The target is a bacterial peptide deformylase.

Target sequence: MAILAISKLGNPILRQKAVPLTPAEIKKASFQQLIDDMFETMYDEPGIGLAAPQVGRSQQLVVMDCPGEGGFPKTVLINPTIQFYGPEQVEGWEGCLSVDGLRGKVTRPSTVRVTGLDRNAKPFDFEASGLYAVCIQHELDHLIGKLFIDRMTDFSTLTQMDEFQKYWQKEPASVI

Starting binder: QFLFKLTPERIEKILEVLKDFVPEEKLEEYRKNEKLLEEGIKEIAKKQGMSAKEFLYRRGQIQL

Computed backbone of the complex, before any changes:
């Protein structure tokens, strides 16, 4: 398994619309290897989510993993679509492997229903809430060329990591 | 493995986070023993109602 290079802010691939995959493409050994390499890359950085554009592949593939209480299971999303956004909002500090050394406040729906294909090209359809829903939306934005900085409503909260850890890391997420 | 690869730099950043939760003597124990550090993070996170990975994410140590 390989650790892949992370595409950083300013790389044009982060602003492209990613290409969907056919079931035949998903089943190829090279694509299955990409999935595994993305998980290993995510664990190495570290992250709780990673989208294929972030590793130089303009494809509709996301990997996520945040085990334990309050987290979410190991997840693969291929050709994903959010079918429904819940009415409640949550605000929290987001960071991204591709927006190095920065955090900012983002408000997002706290519940989503998402459909797509798993790594075996089998359809899924499930509802997610909390951190799972936030992470799904963050990662799916990469597939349409969006970054968390595009979702920020108050740019005065864009913060370097050292300052975030000094002044803001104790601030809990809040339901709006 | 632990939640992610530990380097001396990552250990020091994590210990700075943990200053708010444990006394200095415990921080020195964690610096010397990565297994104690891992267990300490898990215990602290559990008291906060979350996994160690989510706790570290919210404290800026892990990204989305």
């Amino acid at each position: 398994m390989a650790i892949l290079a992370i595409s950083k802010l300013g790389n044009p691939i982060l602003r492209q619309k990613a290409v969907p995959l056919t079931p035949a493409e998903i089943k190829k050994a090279s694509f299955q290897q990409l999935i595994d390499d993305m998980f290993e890359t995510m664990y190495d950085e570290p992250g709780i989510g990673l989208a294929a554009p972030q590793v130089g592949r303009s494809q509709q593939l996301v990997v996520m993993d945040c085990p334990g209480e309050g987290g979410f299971p190991k997840t693969v999303l291929i050709n994903p679509t959010i079918q429904f956004y819940g009415p409640e909002q949550v605000e929290g500090w987001e960071g991204c492997l591709s927006v190095d050394g920065l955090r900012g406040k983002v408000t997002r729906p706290s519940t989503v229903r998402v459909t797509g294909l798993d790594r075996n090209a089998k359809p899924f359809d499930f509802e997610a809430s909390g951190l799972y829903a936030v992470c799904i939306q963050h990662e799916l934005d990469h597939l349409i060329g969006k970054l968390f900085i595009d979702r920020m409503t108050d740019f005065s909260t864009l913060t370097q990591m050292d300052e975030f850890q000094k002044y803001w890391q104790k601030e809990p997420a809040s339901v709006i | 493995q632990f939640l992610f690869k530990l380097t001396p730099e990552r250990i020091e950043k994590i210990l700075e986070v943990l200053k708010d939760f444990v006394p200095e003597e415990k921080l020195e124990e964690y610096r010397k023993n990565e297994k104690l550090l891992e267990e300490g993070i898990k215990e602290i996170a559990k008291k906060q109602g979350m996994s160690a990975k989510e706790f570290l994410y919210r404290r800026g140590q892990i990204q989305l």

All structures and binding effects described here are predicted by computer, not measured in a laboratory.

## Trial 1

The starting binder is the first parent, the design to beat. It receives Lys5Tyr/Gly49His/Gly60Gln/Gln63Met. Its Gln63 hydrogen-bonds to target Arg103 and the backbone of Pro46 and Ile48, and rests against Cys96 and Leu97. The other replaced residues make little or no contact. How does this variant fare against the parent?

Prediction: It fares far worse and is dropped. No reliable complex emerges. Methionine cannot reproduce the side-chain hydrogen bond to Arg103, but any of the mutations could be responsible.

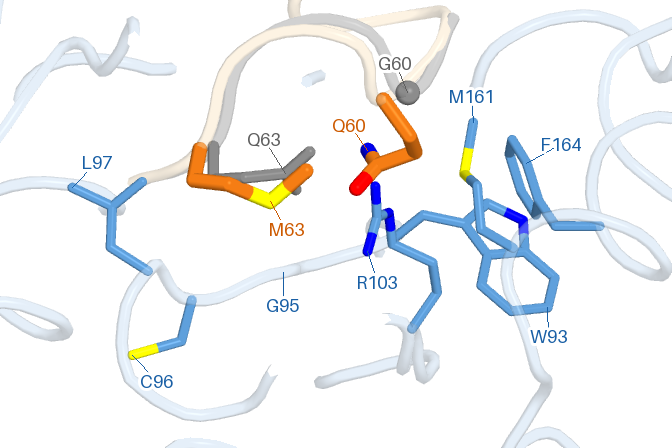
Gln63Met and Gly60Gln near target Cys96, Leu97 and Arg103, with old side chains gray, new ones orange and target residues blue. Throughout, dashed lines are the polar contacts of just the one model drawn; the text follows the consensus of the predictions, so the two can differ.

## Trial 2

Arg58Ala shortens a residue in the binder's fourth helix that only grazes the target, including Arg103, Leu131 and Phe164. Does the variant bind less well?

Prediction: No, about as well, and the parent stays. Alanine also skims the surface, suggesting that the long side chain adds little.

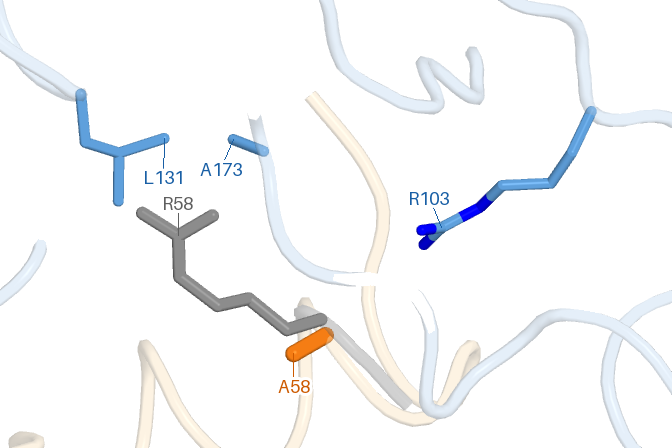
Arg58Ala with target Arg103, Leu131 and Ala173.

## Trial 3

Ile62Val trims a residue in the binder's tail that lies against target Pro46 and Gly47 and hydrogen-bonds to Arg103 through its backbone. Does this weaken or strengthen binding?

Prediction: Neither, so isoleucine stays. Valine preserves these contacts, and the extra carbon seems dispensable.

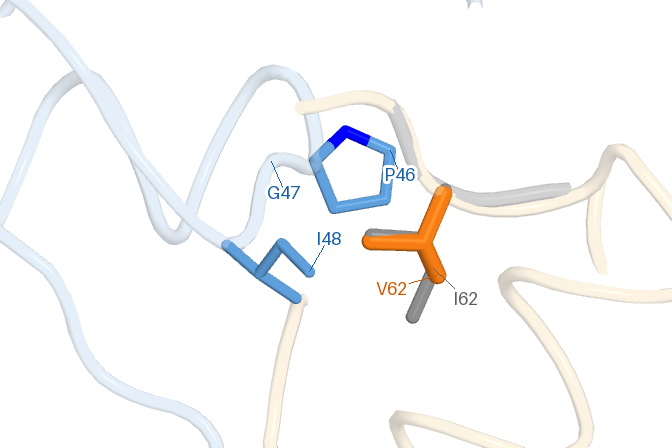
Ile62Val with target Pro46, Gly47 and Ile48.

## Trial 4

Leu64Ile alters the binder's last residue, which nestles among target Ile48, Glu94, Cys135 and His138 and shares a backbone hydrogen bond with Gly95. Keep, cut or indifferent?

Prediction: Cut; binding worsens, and the binder's placement becomes uncertain. Isoleucine is similarly greasy but branches closer to the backbone, so this pocket probably selects for shape.

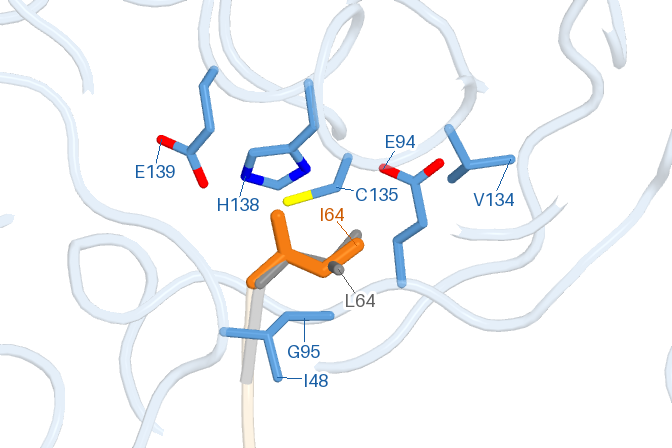
Leu64Ile with target Ile48, Glu94, Cys135 and His138.

## Trial 5

Leu3Gln makes a residue near the binder's N-terminus polar. The leucine only brushes target Tyr43. Does this make a better binder?

Prediction: No, it is much the same, and leucine stays. Glutamine settles against Tyr43, while binder Arg59 loses contact with target Lys170. Position 3 appears not to need a hydrophobic side chain.

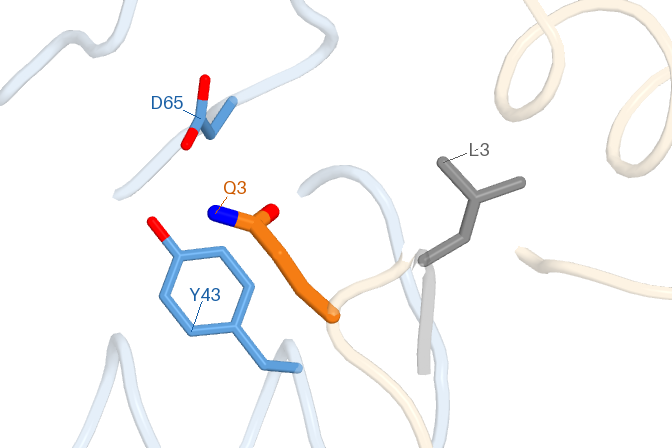
Leu3Gln with target Tyr43 and Asp65.

## Trial 6

Leu64Glu puts an acid in place of the leucine held between target Ile48, Glu94, Cys135 and His138. What consequence does this have for binding?

Prediction: Binding becomes far weaker, with no dependable pose, and the mutation is rejected. Burying a carboxylate in a site that accommodates leucine is probably costly.

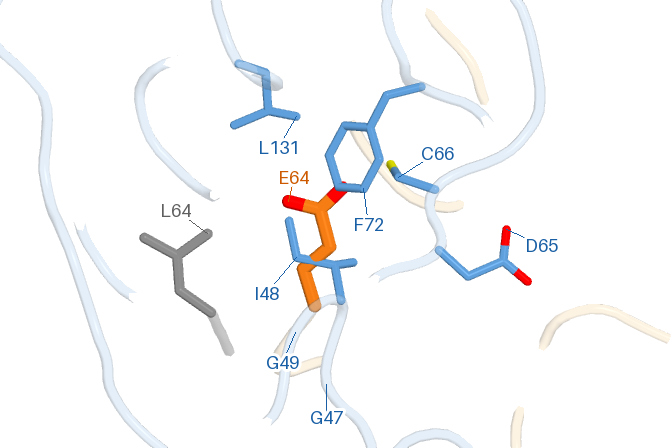
Leu64Glu, overlaid on the parent's pose, with target Gly47, Ile48 and Leu131.

## Trial 7

Gln61Arg adds length and positive charge to a binder tail residue that lightly touches target Pro46 and Gln165. How does the variant compare with the parent?

Prediction: It fares far worse and is discarded, having no trustworthy placement. Glutamine's sparse contacts do not explain this, though repulsion from target Arg103 is one possibility.

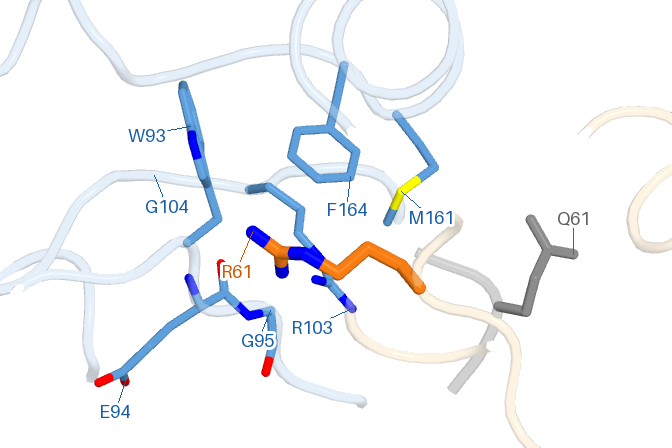
Gln61Arg, overlaid on the parent's pose, with target Trp93, Arg103 and Met161.

## Trial 8

Phe21Tyr adds a hydroxyl to a residue in the binder's first helix that has no lasting contact with the target. Does the variant bind less well?

Prediction: No, it binds better and becomes the parent. Tyrosine just reaches target Lys170, and binder Lys53 now leans on target Asp65. The hydroxyl may suit this polar edge, but such small contact changes hardly explain the gain.

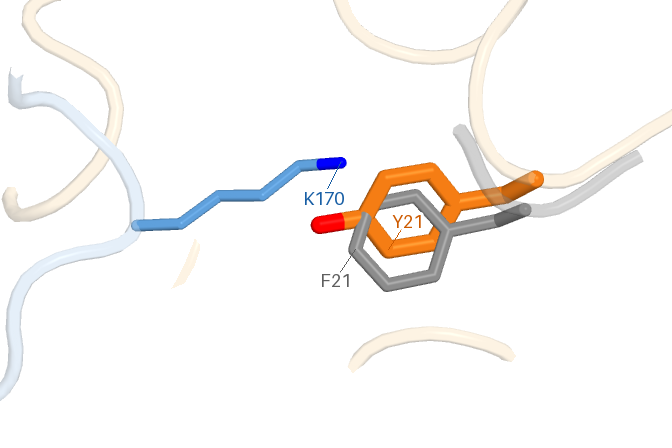
Phe21Tyr with target Lys170.

## Trial 9

The mutations are Val17Ala/Ser51Leu/Arg59Asn/Gln63Gly. Binder Val17 grazes target Gln169, Arg59 rests on it, and Ser51 meets target Gly68 and Glu69. Binder Gln63 lies along target Gly95 to Leu97 and hydrogen-bonds to Arg103. Does this set weaken or strengthen binding?

Prediction: It weakens binding greatly and is dropped. No convincing complex forms. Glycine removes the side chain at 63 and may loosen the tail, but its share of the loss is unknown.

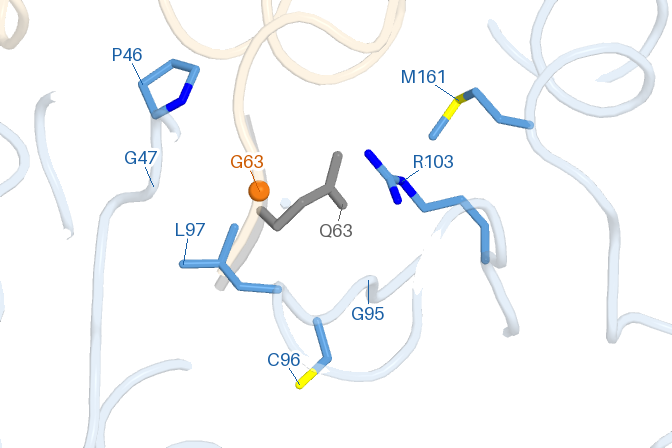
Gln63Gly with target Cys96, Leu97 and Arg103.

## Trial 10

Phe2Arg swaps an aromatic binder residue with no consistent target contact for a positively charged one. Keep, cut or indifferent?

Prediction: Keep; binding improves, giving a new parent. Arginine forms a salt bridge with target Glu40 and lies against Tyr43, probably anchoring an otherwise idle end of the chain. Binder Lys53 and Leu64 gain hydrogen bonds to the backbone of target Gly47 and Gly49, respectively, while binder Ser51 lets go of target Gly68 and Glu69.

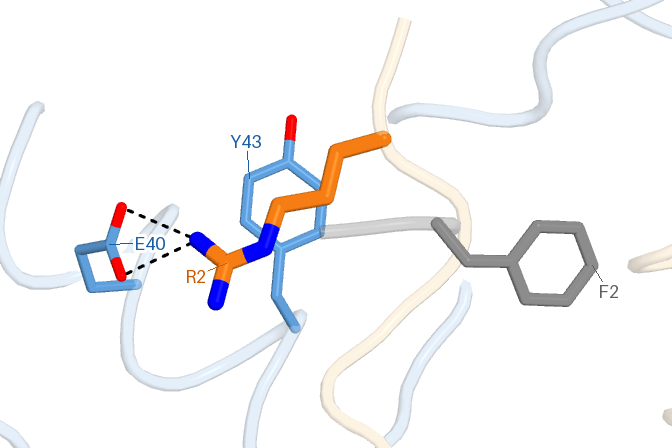
Phe2Arg, with the earlier binder overlaid on the new pose, beside target Glu40 and Tyr43.

## Trial 11

This trial combines Gln1His/Leu3Ile/Lys46Arg/Gly60Phe. Binder Gln1 rests on target Pro67. The rest touch the target only lightly: Leu3 at Tyr43 and Pro67, Lys46 at Glu69, and Gly60 around Arg103 and Phe164. Do they make a better binder?

Prediction: No, a far worse one, with no settled pose, so the parent stands. A ring in place of Gly60 could crowd the interface or strain the tail, though that mutation is not tested alone.

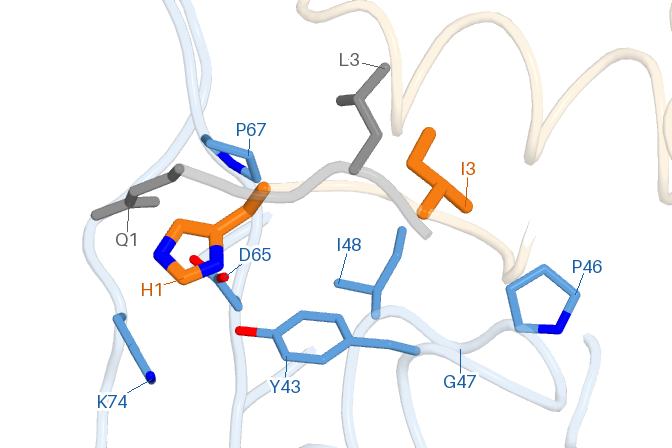
Gln1His and Leu3Ile, overlaid on the parent's pose, with target Tyr43, Asp65 and Pro67.

## Trial 12

Lys53Asn shortens and neutralizes a residue in the binder's fourth helix. The lysine hydrogen-bonds to the backbone of target Gly47 and Asp65 and runs along Ile48, Cys66 and Pro67. What follows for binding?

Prediction: Binding becomes far weaker, and lysine is retained. Asparagine only skims Cys66 and Pro67, apparently too short to reach the backbone carbonyls. Binder Arg2 also loses target Glu40 and Tyr43, and new contacts around target Gln169 and Lys170 do not compensate.

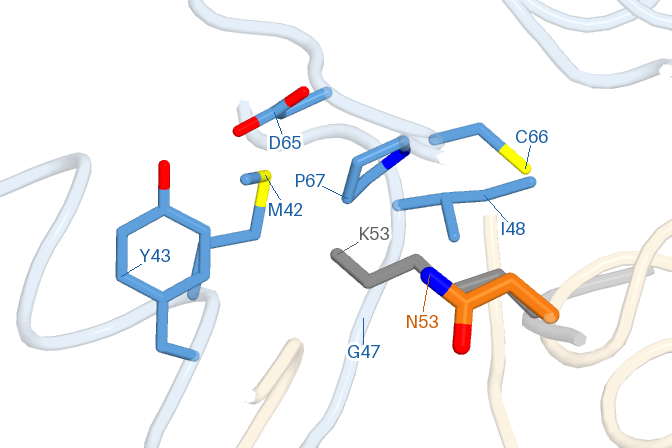
Lys53Asn with target Gly47, Ile48, Asp65, Cys66 and Pro67.

## Trial 13

The mutations are Lys53Leu/Tyr57Ala/Arg58Ser/Leu64Met. Binder Lys53 bonds to the target backbone, Leu64 fills the pocket by target His138, and Arg58 is peripheral. Binder Tyr57 lies against target Ile48, Arg103 and Leu131 and hydrogen-bonds to the Trp93 backbone. How does this variant fare?

Prediction: It fares far worse and is set aside, with no credible placement. Several well-connected side chains change together, so no single one can be blamed.

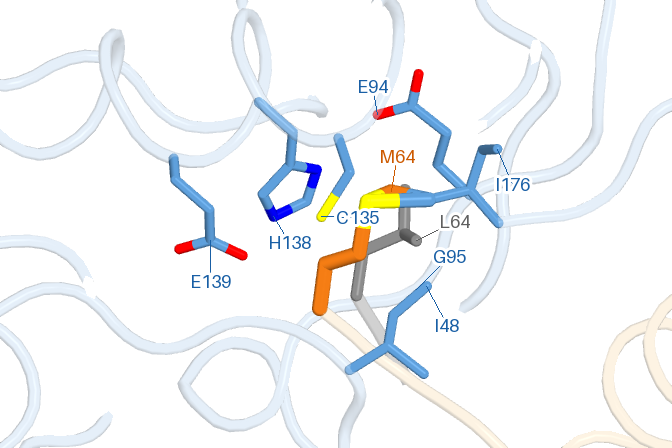
Leu64Met with target Ile48, Glu94, Cys135 and His138.

## Trial 14

Gln1Met/Arg2Lys/Phe4Tyr/Leu64Lys alters both ends of the binder. Gln1 touches target Pro67, Arg2 pairs with target Glu40, Phe4 covers target Tyr43 and Pro46, and Leu64 occupies its pocket. Does the variant bind less well?

Prediction: Yes, far less well, and it is rejected. Its position on the target is unresolved. A charge at 64 is a plausible cause, given the glutamate result, but the other mutations may contribute.

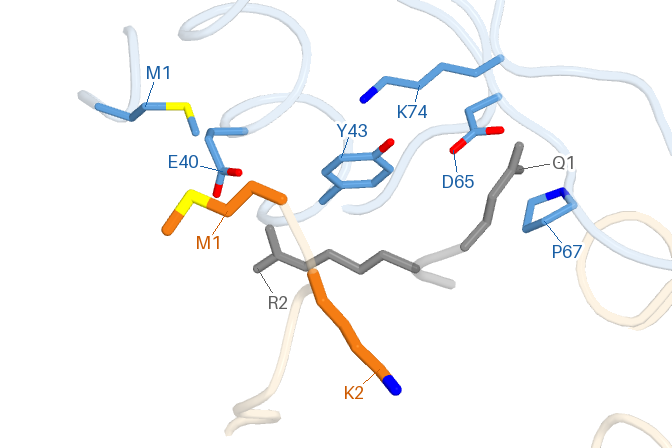
Gln1Met and Arg2Lys, overlaid on the parent's pose, with target Glu40, Tyr43 and Pro67.

## Trial 15

Gln63Glu turns an amide into an acid of similar shape. The binder's glutamine hydrogen-bonds to target Arg103 and the Ile48 backbone and lies along Gly95 to Leu97. Does this weaken or strengthen binding?

Prediction: It strengthens binding, and the variant becomes the parent. The link to Arg103 is now a salt bridge, the likely source of the gain. The residue's other contacts persist, although binder Leu64 loses touch with target Ile48 and Gly49.

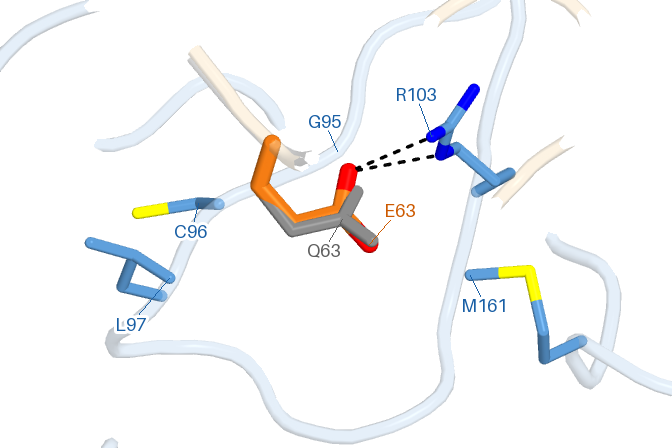
Gln63Glu with target Cys96, Leu97 and Arg103.

## Trial 16

Gln1Ile places a branched hydrophobic residue at the binder's N-terminus, where glutamine rests on target Pro67. Keep, cut or indifferent?

Prediction: Cut; binding worsens. Isoleucine touches the same proline, so the contacts leave the loss unexplained. This chain end may prefer a polar residue.

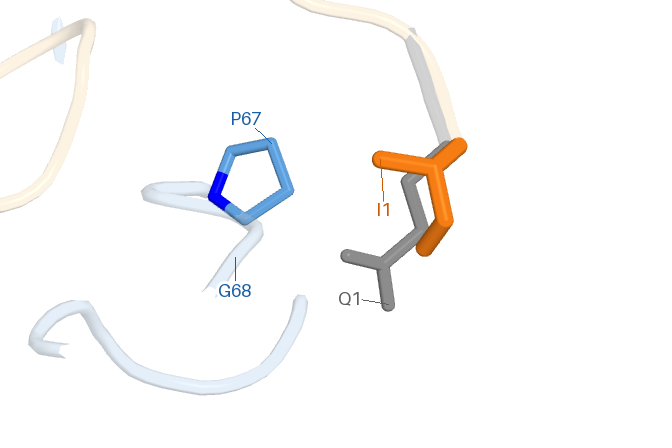
Gln1Ile with target Pro67 and Gly68.

## Trial 17

Glu54Leu replaces an acid in the binder's fourth helix that sits against target Leu131. Does this make a better binder?

Prediction: No, a far worse one, and glutamate stays. Leucine meets target Gly70 instead of Leu131. Binder Ser51 regains target Gly68 and Glu69, but binder Lys53 loses target Gly47 and Pro67, and binder Lys46 loses a salt bridge to target Glu69. The helix seems to shift at the expense of useful contacts.

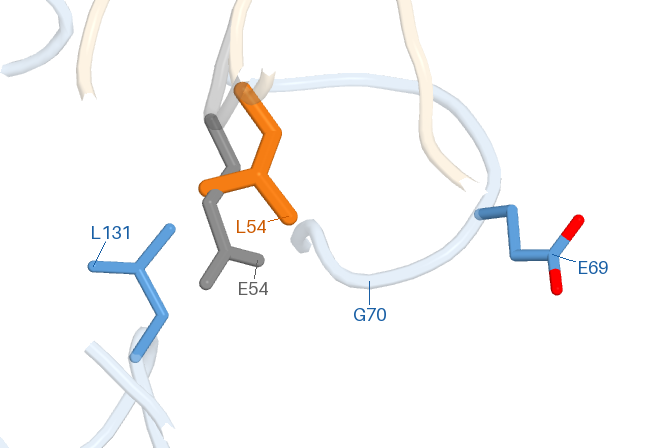
Glu54Leu with target Glu69, Gly70 and Leu131.

## Trial 18

The mutations are Phe4Met/Ser51Ala/Arg58Glu/Arg59His. Binder Phe4 covers target Tyr43 and Pro46, Ser51 skims the target loop around Glu69, and Arg58 grazes target Phe164 and Gln169. Binder Arg59 rests on target Gln169, its backbone hydrogen-bonding to Gln165. What is the consequence for binding?

Prediction: Binding becomes stronger, and the whole set is carried forward. Methionine keeps Pro46 but gives up Tyr43, and the other contacts change little, so they do not explain the gain. Less positive charge near target Arg103 and Lys170 might help, but no mutation can be credited alone.

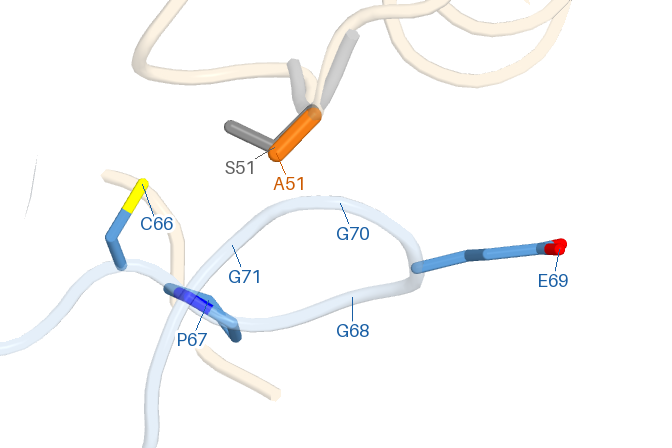
Ser51Ala with the target loop from Cys66 to Gly71.

## Trial 19

Glu63Gln restores the amide where the binder's glutamate forms a salt bridge with target Arg103. How does the variant fare against the parent?

Prediction: It fares about equally, so glutamate stays. Glutamine hydrogen-bonds to Arg103 and regains a backbone bond to target Pro46. Binder Arg10 and Gly60 add hydrogen bonds to target Asp44 and Gln165, respectively. These may offset the lost charge pair, so glutamate's earlier advantage seems to depend on context.

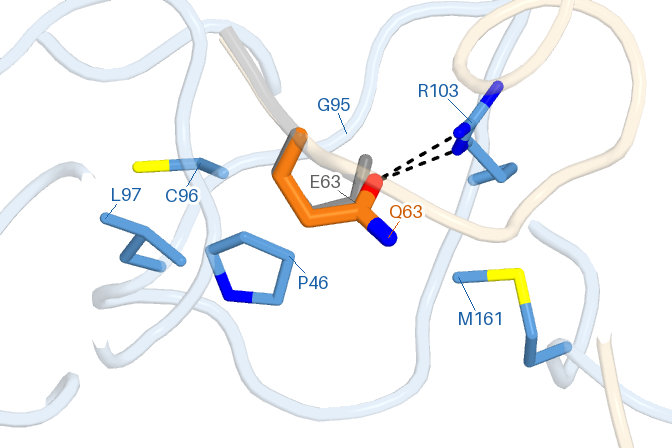
Glu63Gln with target Pro46, Cys96, Leu97 and Arg103.

## The final design

The best design carries Phe2Arg/Phe4Met/Phe21Tyr/Ser51Ala/Arg58Glu/Arg59His/Gln63Glu. It is predicted to bind far better than the starting binder, and its interface is modelled with confidence.

Final binder: QRLMKLTPERIEKILEVLKDYVPEEKLEEYRKNEKLLEEGIKEIAKKQGMAAKEFLYEHGQIEL

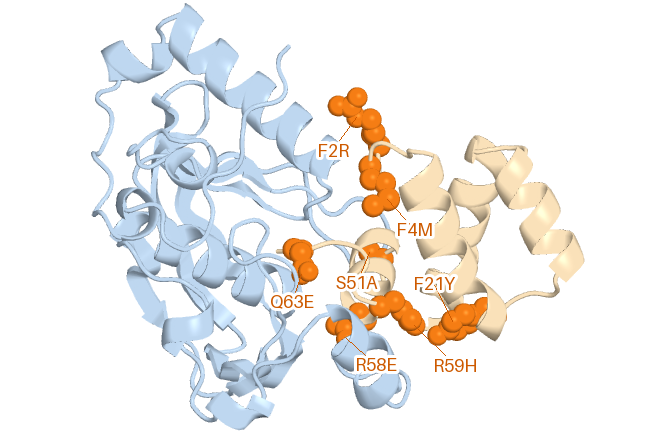
The whole final complex, with the target pale blue, the binder pale orange and side chains that differ from the start as orange spheres.

## What does this target want from a binder?

The predictions favor a tail ending in Leu64, seated by target Cys135 and His138. Before it, they favor glutamate or glutamine at 63 to engage target Arg103, and isoleucine or valine at 62 against target Pro46 and Gly47.

In the binder's fourth helix, they favor the long, charged Lys53 reaching the target backbone, and Glu54 beside target Leu131. Binder Tyr57 is also well connected, though never tested alone. Toward the N-terminus, they favor Arg2 paired with target Glu40, along with Gln1 and Tyr21, whose benefits are less well explained. Binder positions 3 and 58 appear tolerant.

The computed results argue against isoleucine or a charge at binder position 64, asparagine at 53, leucine at 54, isoleucine at 1 and arginine at 61. Both variants that replace binder Gly60 are predicted to bind far worse, so keeping it is prudent, although each carries other mutations too.